The target was a glutaredoxin domain-containing protein from Anaerofustis, possibly a single domain of it.

Target sequence: MSFKMYGMNSCIDCINAKKLLKEKNINYELIEITEDTTSMKEFLKLRDNLNEFVKVRQRSTIGVPFFVFDDGKMTFDVDEAIEHYKK

Starting antibody Fv, with heavy (HC) and light (LC) chains each numbered sequentially: VH: EVQLVESGGGVVQPGRSLRLSCAASGFTFLIYDMHWVRQAPGKGLEWVAVIRFDDDNKYYADSVKGRFTISRDNSKSTLYLQMNNLRAEDTAVYYCARAVSPIATLGKPPPSQLAYWGQGTLVTVSS VL: QSVLTQPPSVSAAPGQKVTISCSGSSSNIGRSSVSWYQQLPGTAPKLLIYDNNKRPSGIPDRFSGSKSGTSATLGITGLQTGDEADYYCGTWDSSLNAVVFGGGTKLTVL

The predicted pose of the binder on its target:
Amino acid sequence: MSFKMYGMNSCIDCINAKKLLKEKNINYELIEITEDTTSMKEFLKLRDNLNEFVKVRQRSTIGVPFFVFDDGKMTFDVDEAIEHYKK
Amino acid sequence: EVQLVESGGGVVQPGRSLRLSCAASGFTFLIYDMHWVRQAPGKGLEWVAVIRFDDDNKYYADSVKGRFTISRDNSKSTLYLQMNNLRAEDTAVYYCARAVSPIATLGKPPPSQLAYWGQGTLVTVSS
Amino acid sequence: QSVLTQPPSVSAAPGQKVTISCSGSSSNIGRSSVSWYQQLPGTAPKLLIYDNNKRPSGIPDRFSGSKSGTSATLGITGLQTGDEADYYCGTWDSSLNAVVFGGGTKLTVL
């Protein structure tokens, strides 16, 4: 099951997620949210509007890494993403 | 369960306007690009328009450019098609459709393989 | 004329196999994934094949798809009378910035 990962280079959890995904030879599409304003706007549309981000908004955290699968599954947890990928 | 329900069709005279609605449920509407496809009676499928999840990115078939406007209200999980200056050749069943996959990334075409379709709403343009 | 070309009709007996061709160009099939749709009489289209050769859940494996160059093919084996329908190919066209469909193929099961 193919997926996108929203992340940023300065986020330690994103760095660790990328390392784990590479170690397991998992192919995915990386959206580096700090690369340009279009990528940032795409992420902020999700962050500002999805129910999955309620706690992120309340805590004023960024909300990365975030994984979106082709079947619509969404998670913040790389281990859940790896498990769903194998399906 | 994914559901798409179109409404707003009817009989109108040439030159008039109609607004179609598509109520979506059973999926996270915000993350999907949404399409309109039409089918004239006894004819094949004709794609009409797509609106990407970000509202800023819309594509139209040449046959409807300048006359039709696609829009969405993510808070209501509803897709719209405003059809102005209607012509006899616009007579068709109009289907709302959702792509098989969530949004494509920047610089890629919108997801255009259509997994879920509504029942359609008939628009008849007749003098 | 449709941007993608399909035969107007095909037919075969129950239990037999048919193929339906879809011819395009480098701006559409040549660079974008192909999908196939079945439309039973009086109903909305239904996705049969996406990403050239993948079946959605619930589509039996007697339906298959392939793509070569600027052409795509839908294959249907073990034909049943319930397969009588119109079949459409579709893809993105990068020069038109639009989804394009074939003109449709009417399948008759004799």

Every structure here was modelled, so every effect on binding is a prediction rather than a measurement.

We begin in CDR-H3, with HC I103V, T105S and L106P. HC I103 had touched target E42 and made a backbone hydrogen bond to K4, HC T105 had hydrogen-bonded to target E29, and HC L106 had rested on target T38. This design was predicted to bind more weakly than the start. No reliable pose emerged to explain why.

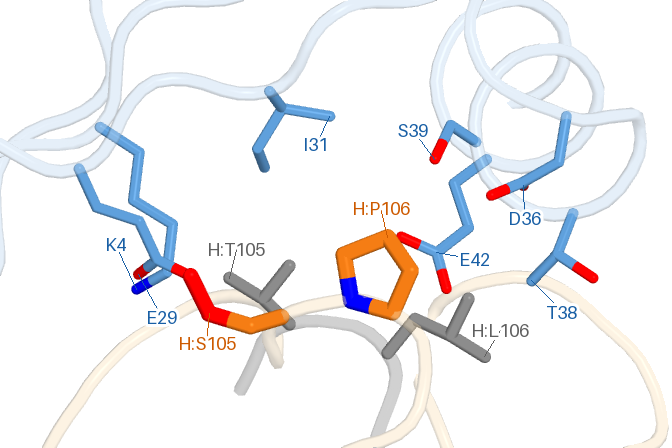
HC L106P and T105S near target E29, T38 and E42, with old side chains gray, new ones orange and target residues blue. These views use one predicted model apiece and draw its polar contacts as dashes; the text counts only contacts that most of the models share.

Next came HC S101G and P102I, where serine had met target D70 and proline V68, F69 and D70. The modelled interaction got weaker. Its geometry was uncertain, though both replacements could have loosened the loop.

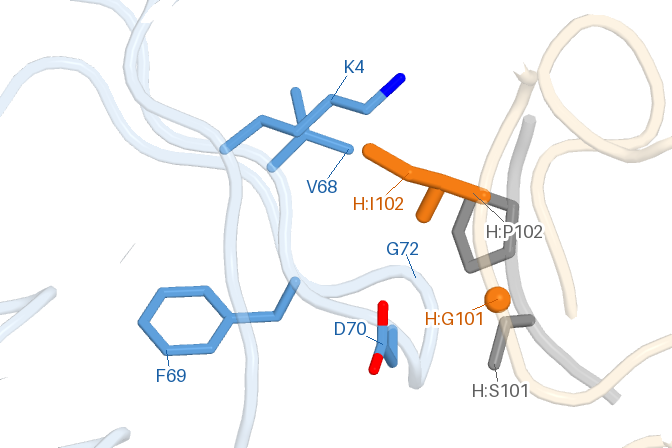
HC P102I and S101G beside target V68, F69 and D70.

HC A104G, T105N and L106S changed residues that had grazed target K4, bonded to E29 and leaned on T38, respectively. Predicted binding weakened, and the placement was too doubtful to identify a cause.

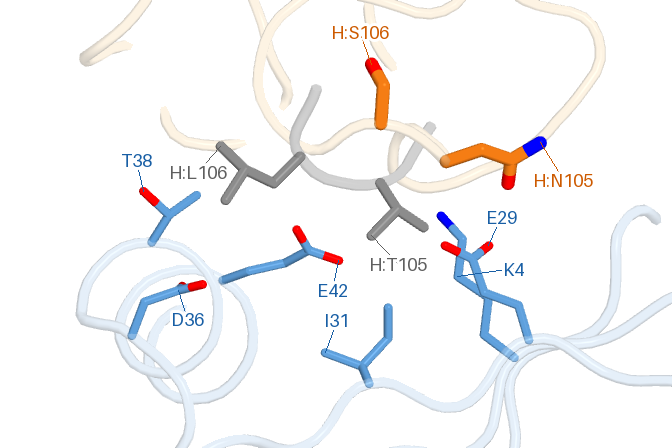
HC T105N and L106S near target E29, I31 and T38.

Another design combined HC S101G, T105A and L106E, at the contacts with target D70, E29 and T38. It was predicted to bind more weakly, again without a dependable pose. Alanine's missing hydroxyl, or glutamate near an acidic surface, might have contributed.

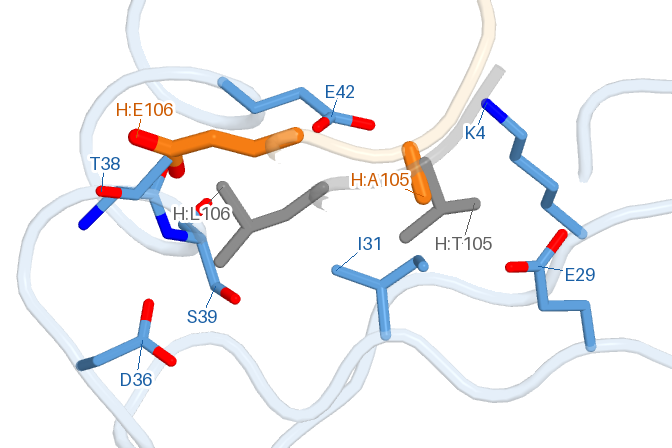
HC T105A and L106E laid onto the earlier pose, near target E29, T38 and E42.

HC Y32I, D54E and S101N spanned the heavy-chain CDRs. Tyrosine had skimmed target D70, D71 and G72, aspartate had brushed K45, and serine had met D70. The modelled interaction weakened, with no trustworthy contacts to interpret, and the starting antibody remained the working design.

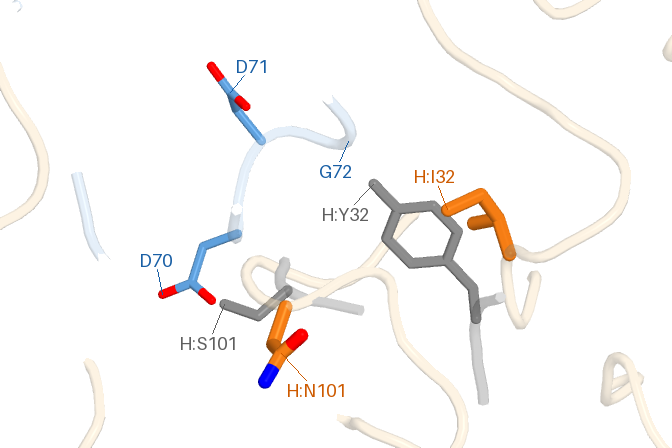
HC Y32I and S101N beside target D70, D71 and G72.

Now consider HC D54G, S101R and T105S, replacing residues that had brushed target K45, touched D70 and bonded to E29. This combination was predicted to bind more tightly and became the working design. HC R101 formed a salt bridge with target D70, HC S105 kept the E29 bond, and HC G54 made no lasting contact. HC I103 also reached target L46. Arginine plausibly suited the acidic loop, although no replacement was tested alone.

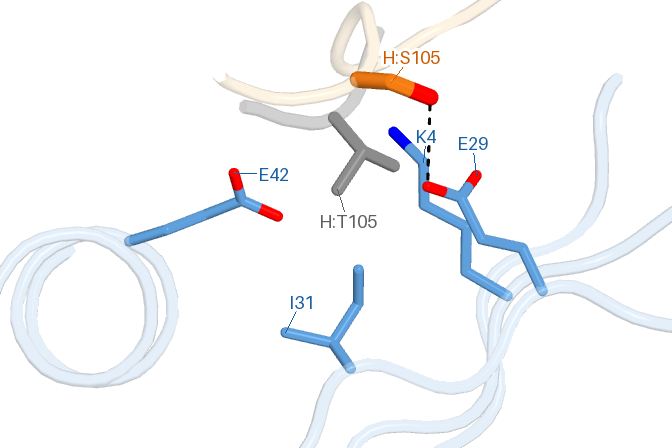
HC T105S near target K4, E29, I31 and E42.

On that background came HC I31V, in CDR-H1, and S105V. Isoleucine had lain against target L50 and M74, while serine had bonded to E29. The modelled interaction got weaker. HC V31 kept target L50 but lost M74, and HC V105 could not hydrogen-bond through its side chain. Either loss might have mattered.

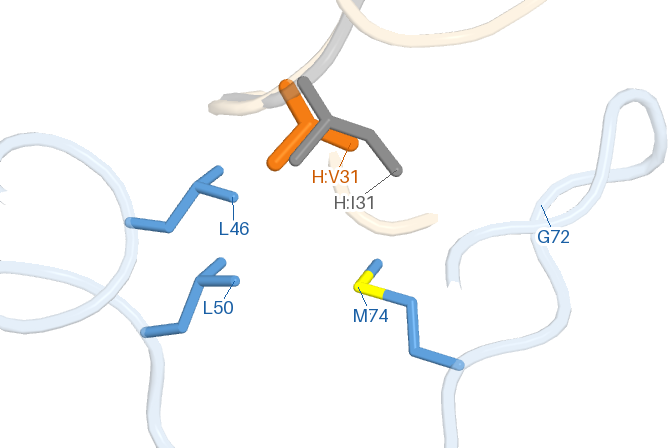
HC I31V beside target L46, L50 and M74.

The following design carried HC R101S, I103L and A115E. Arginine had paired with target D70, isoleucine had bonded to K4 and touched E42, L46 and V68, and alanine had no stable contact. Predicted binding was far weaker. HC S101 only grazed target D70, HC L103 lost target E42 and L46, and HC E115 stayed uninvolved. Thinner contact along CDR-H3 was the likely cost.

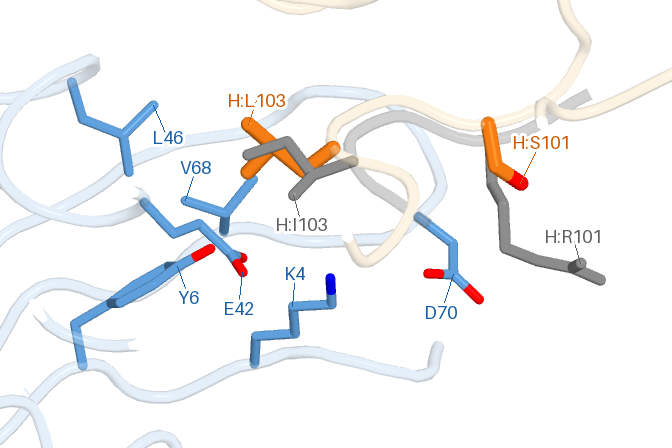
HC I103L and R101S near target E42, L46, V68 and D70.

Then came HC I31V, D56V and I103V. The isoleucines had covered target L50 and M74, and E42, L46 and V68, while HC D56 in CDR-H2 had a salt bridge with target K45. This design was predicted to bind more weakly. The bridge vanished, as did the contacts with target M74 and V68, suggesting lost charge pairing and reach.

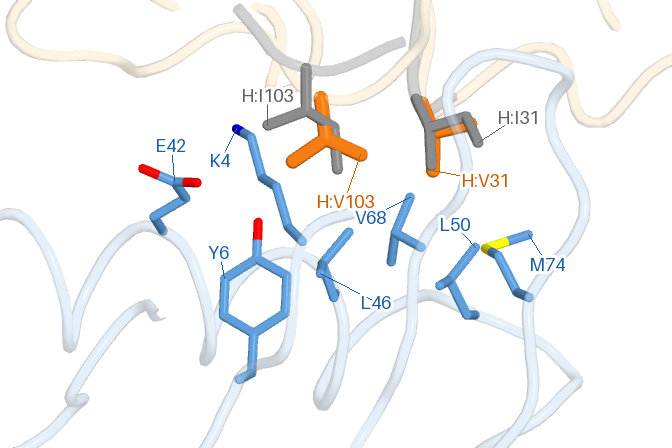
HC I103V and I31V near target L46, L50, V68 and M74.

HC I31L, I103V and A104V revisited both isoleucine sites, along with an alanine that had skimmed target K4 and E42. The modelled interaction became much weaker. HC L31 retained target L50 and M74, but HC T28 lost target M74, and HC V103 no longer held the target at all. Perhaps the bulkier neighbouring valine unseated it.

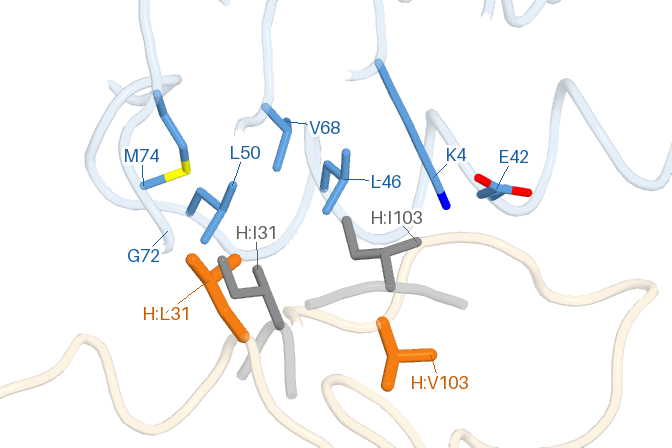
HC I103V and I31L near target K4, L46, L50 and M74.

What about HC A104W, S105Y and L106K? The old residues had, in turn, skimmed target K4 and E42, bonded to E29, and rested on T38, S39 and E42. Predicted binding was essentially unchanged, so the working design stayed. Both aromatic rings made only glancing contact, while HC K106 paired with target D36, possibly offsetting the lost E29 bond.

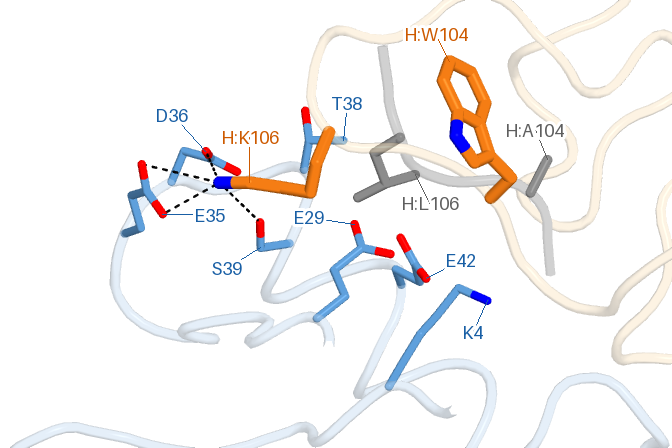
HC L106K and A104W near target K4, D36, T38 and E42.

The next pair was HC Y32W and P111G. Tyrosine had just reached target D70, D71 and G72, and proline had no regular contact. The modelled interaction got stronger, giving a new working design. HC W32 settled against target D71 and G72, probably helped by its broader ring. HC G111 stayed off the target but may have altered the loop. HC L106 gained a backbone hydrogen bond to target E42, while HC R101 lost its salt bridge, which therefore seemed dispensable.

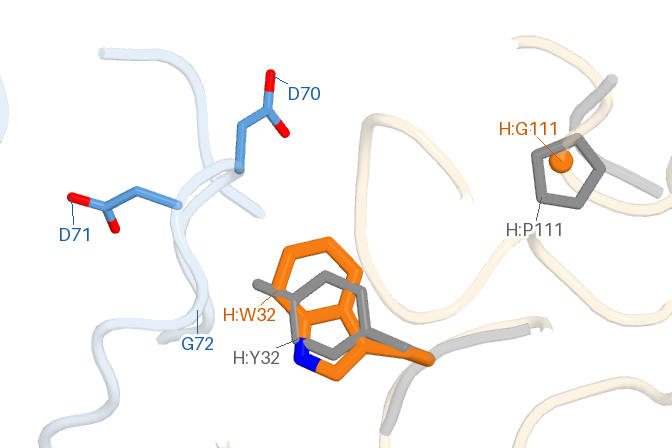
HC Y32W and P111G, with target D70, D71 and G72.

To this were added HC D55N, I103V and L106P. Aspartate had no lasting contact, isoleucine had engaged target K4, E42, L46 and V68, and leucine had met E42 and K45. The result was predicted to bind more tightly and was carried forward. HC V103 held target K4, L46 and V68, HC P106 lay against target I31, S39 and E42, and HC R52 gained a salt bridge with target E42. HC N55 remained out of contact. This valine and proline had also appeared in our first design, so their value apparently depended on their surroundings.

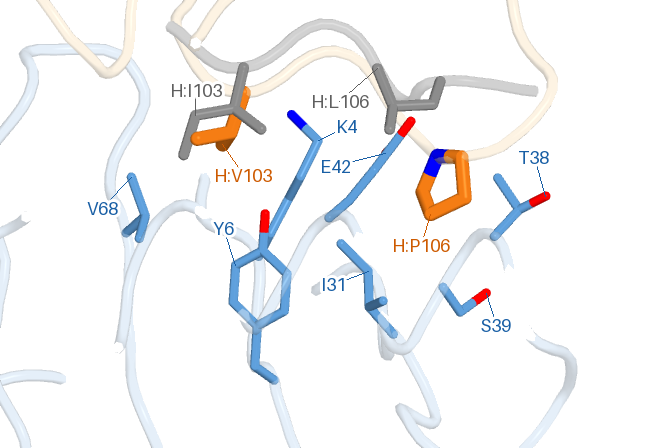
HC I103V and L106P near target K4, I31, S39, E42 and V68.

HC W32H, D56Q and V103Y replaced the residues meeting target D71 and G72, pairing with K45, and touching K4, L46 and V68. Predicted binding became far weaker. HC H32 lost contact, HC Q56 merely brushed target K45, and HC Y103 traded target L46 and V68 for Y6, including a hydrogen bond. HC R52 also lost its bridge. Salt bridges from HC R101 and K108 to target D70 and E29 apparently could not compensate.

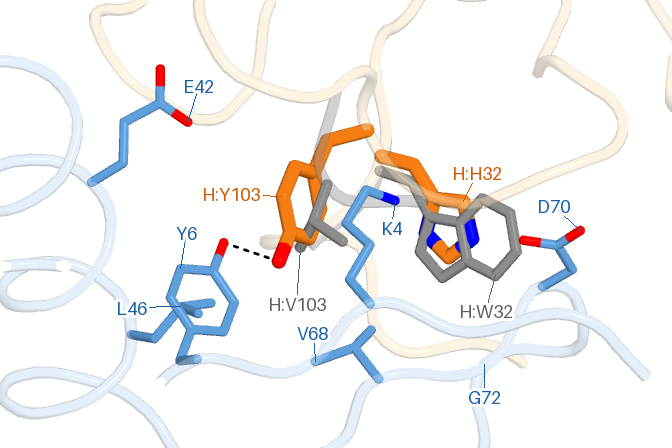
HC V103Y and W32H near target Y6, L46, V68 and G72.

With HC L30D, R52I and P106G, the old residues had touched target N49 and L50, paired with E42, and rested on I31, S39 and E42. The modelled interaction got much weaker. No pose was convincing, so a charge beside nonpolar target L50 and the missing arginine were only possible explanations.

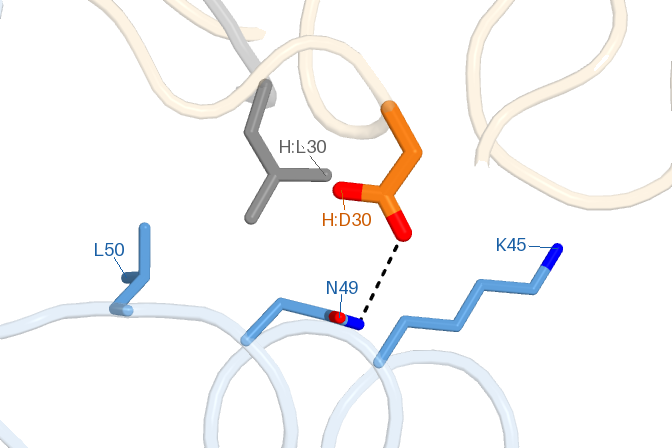
HC L30D beside target K45, N49 and L50.

HC R101S and P106G came with LC A98R. Arginine had touched target D70, proline I31, S39 and E42, and the CDR-L3 alanine nothing consistently. This design was predicted to bind far more weakly. HC S101 and the HC G106 backbone hydrogen-bonded to target D70 and E42, while LC R98 made no stable contact. The new bonds probably could not make up for lost packing and the broken HC R52 bridge.

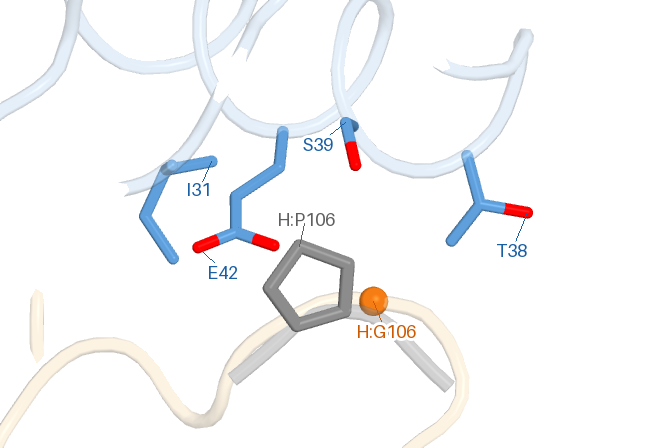
HC P106G near target I31, T38, S39 and E42.

The best design overall thus carried HC Y32W, D54G, D55N, S101R, I103V, T105S, L106P and P111G. It was predicted to bind far more tightly than the start, with a confidently modelled interface.

Final sequence: VH: EVQLVESGGGVVQPGRSLRLSCAASGFTFLIWDMHWVRQAPGKGLEWVAVIRFGNDNKYYADSVKGRFTISRDNSKSTLYLQMNNLRAEDTAVYYCARAVRPVASPGKPPGSQLAYWGQGTLVTVSS VL: QSVLTQPPSVSAAPGQKVTISCSGSSSNIGRSSVSWYQQLPGTAPKLLIYDNNKRPSGIPDRFSGSKSGTSATLGITGLQTGDEADYYCGTWDSSLNAVVFGGGTKLTVL

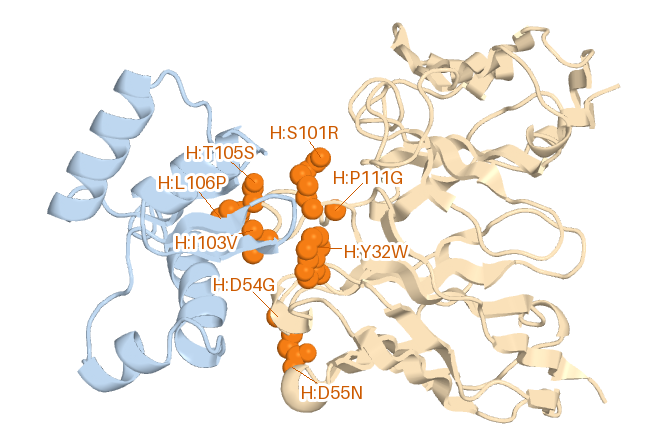
The final complex, with the target pale blue, the binder pale orange and side chains differing from the start as orange spheres.

So what does this target want? The predictions favored an interface carried by the heavy chain. Nonpolar HC L30 and I31 covered target L50, with HC I31 and T28 meeting M74, and a broad ring at HC 32 suited target D71 and G72. Opposite charges, HC R52 and D56, matched target E42 and K45, while HC F53 lay against target E42 and L46.

In CDR-H3, the models favored arginine at HC 101 and proline at HC 102 beside target D70. HC 103 suited a compact, branched side chain against target L46 and V68, with its backbone bonded to K4. A small hydroxyl at HC 105 served target E29, and proline at HC 106 fitted in the right background.

The predictions argued against shortening HC I31, removing the charges at HC 52 and 56, returning HC 101 to serine, or placing leucine or tyrosine at HC 103 or glycine at HC 106. Since replacements always came in groups, these preferences remain inferences.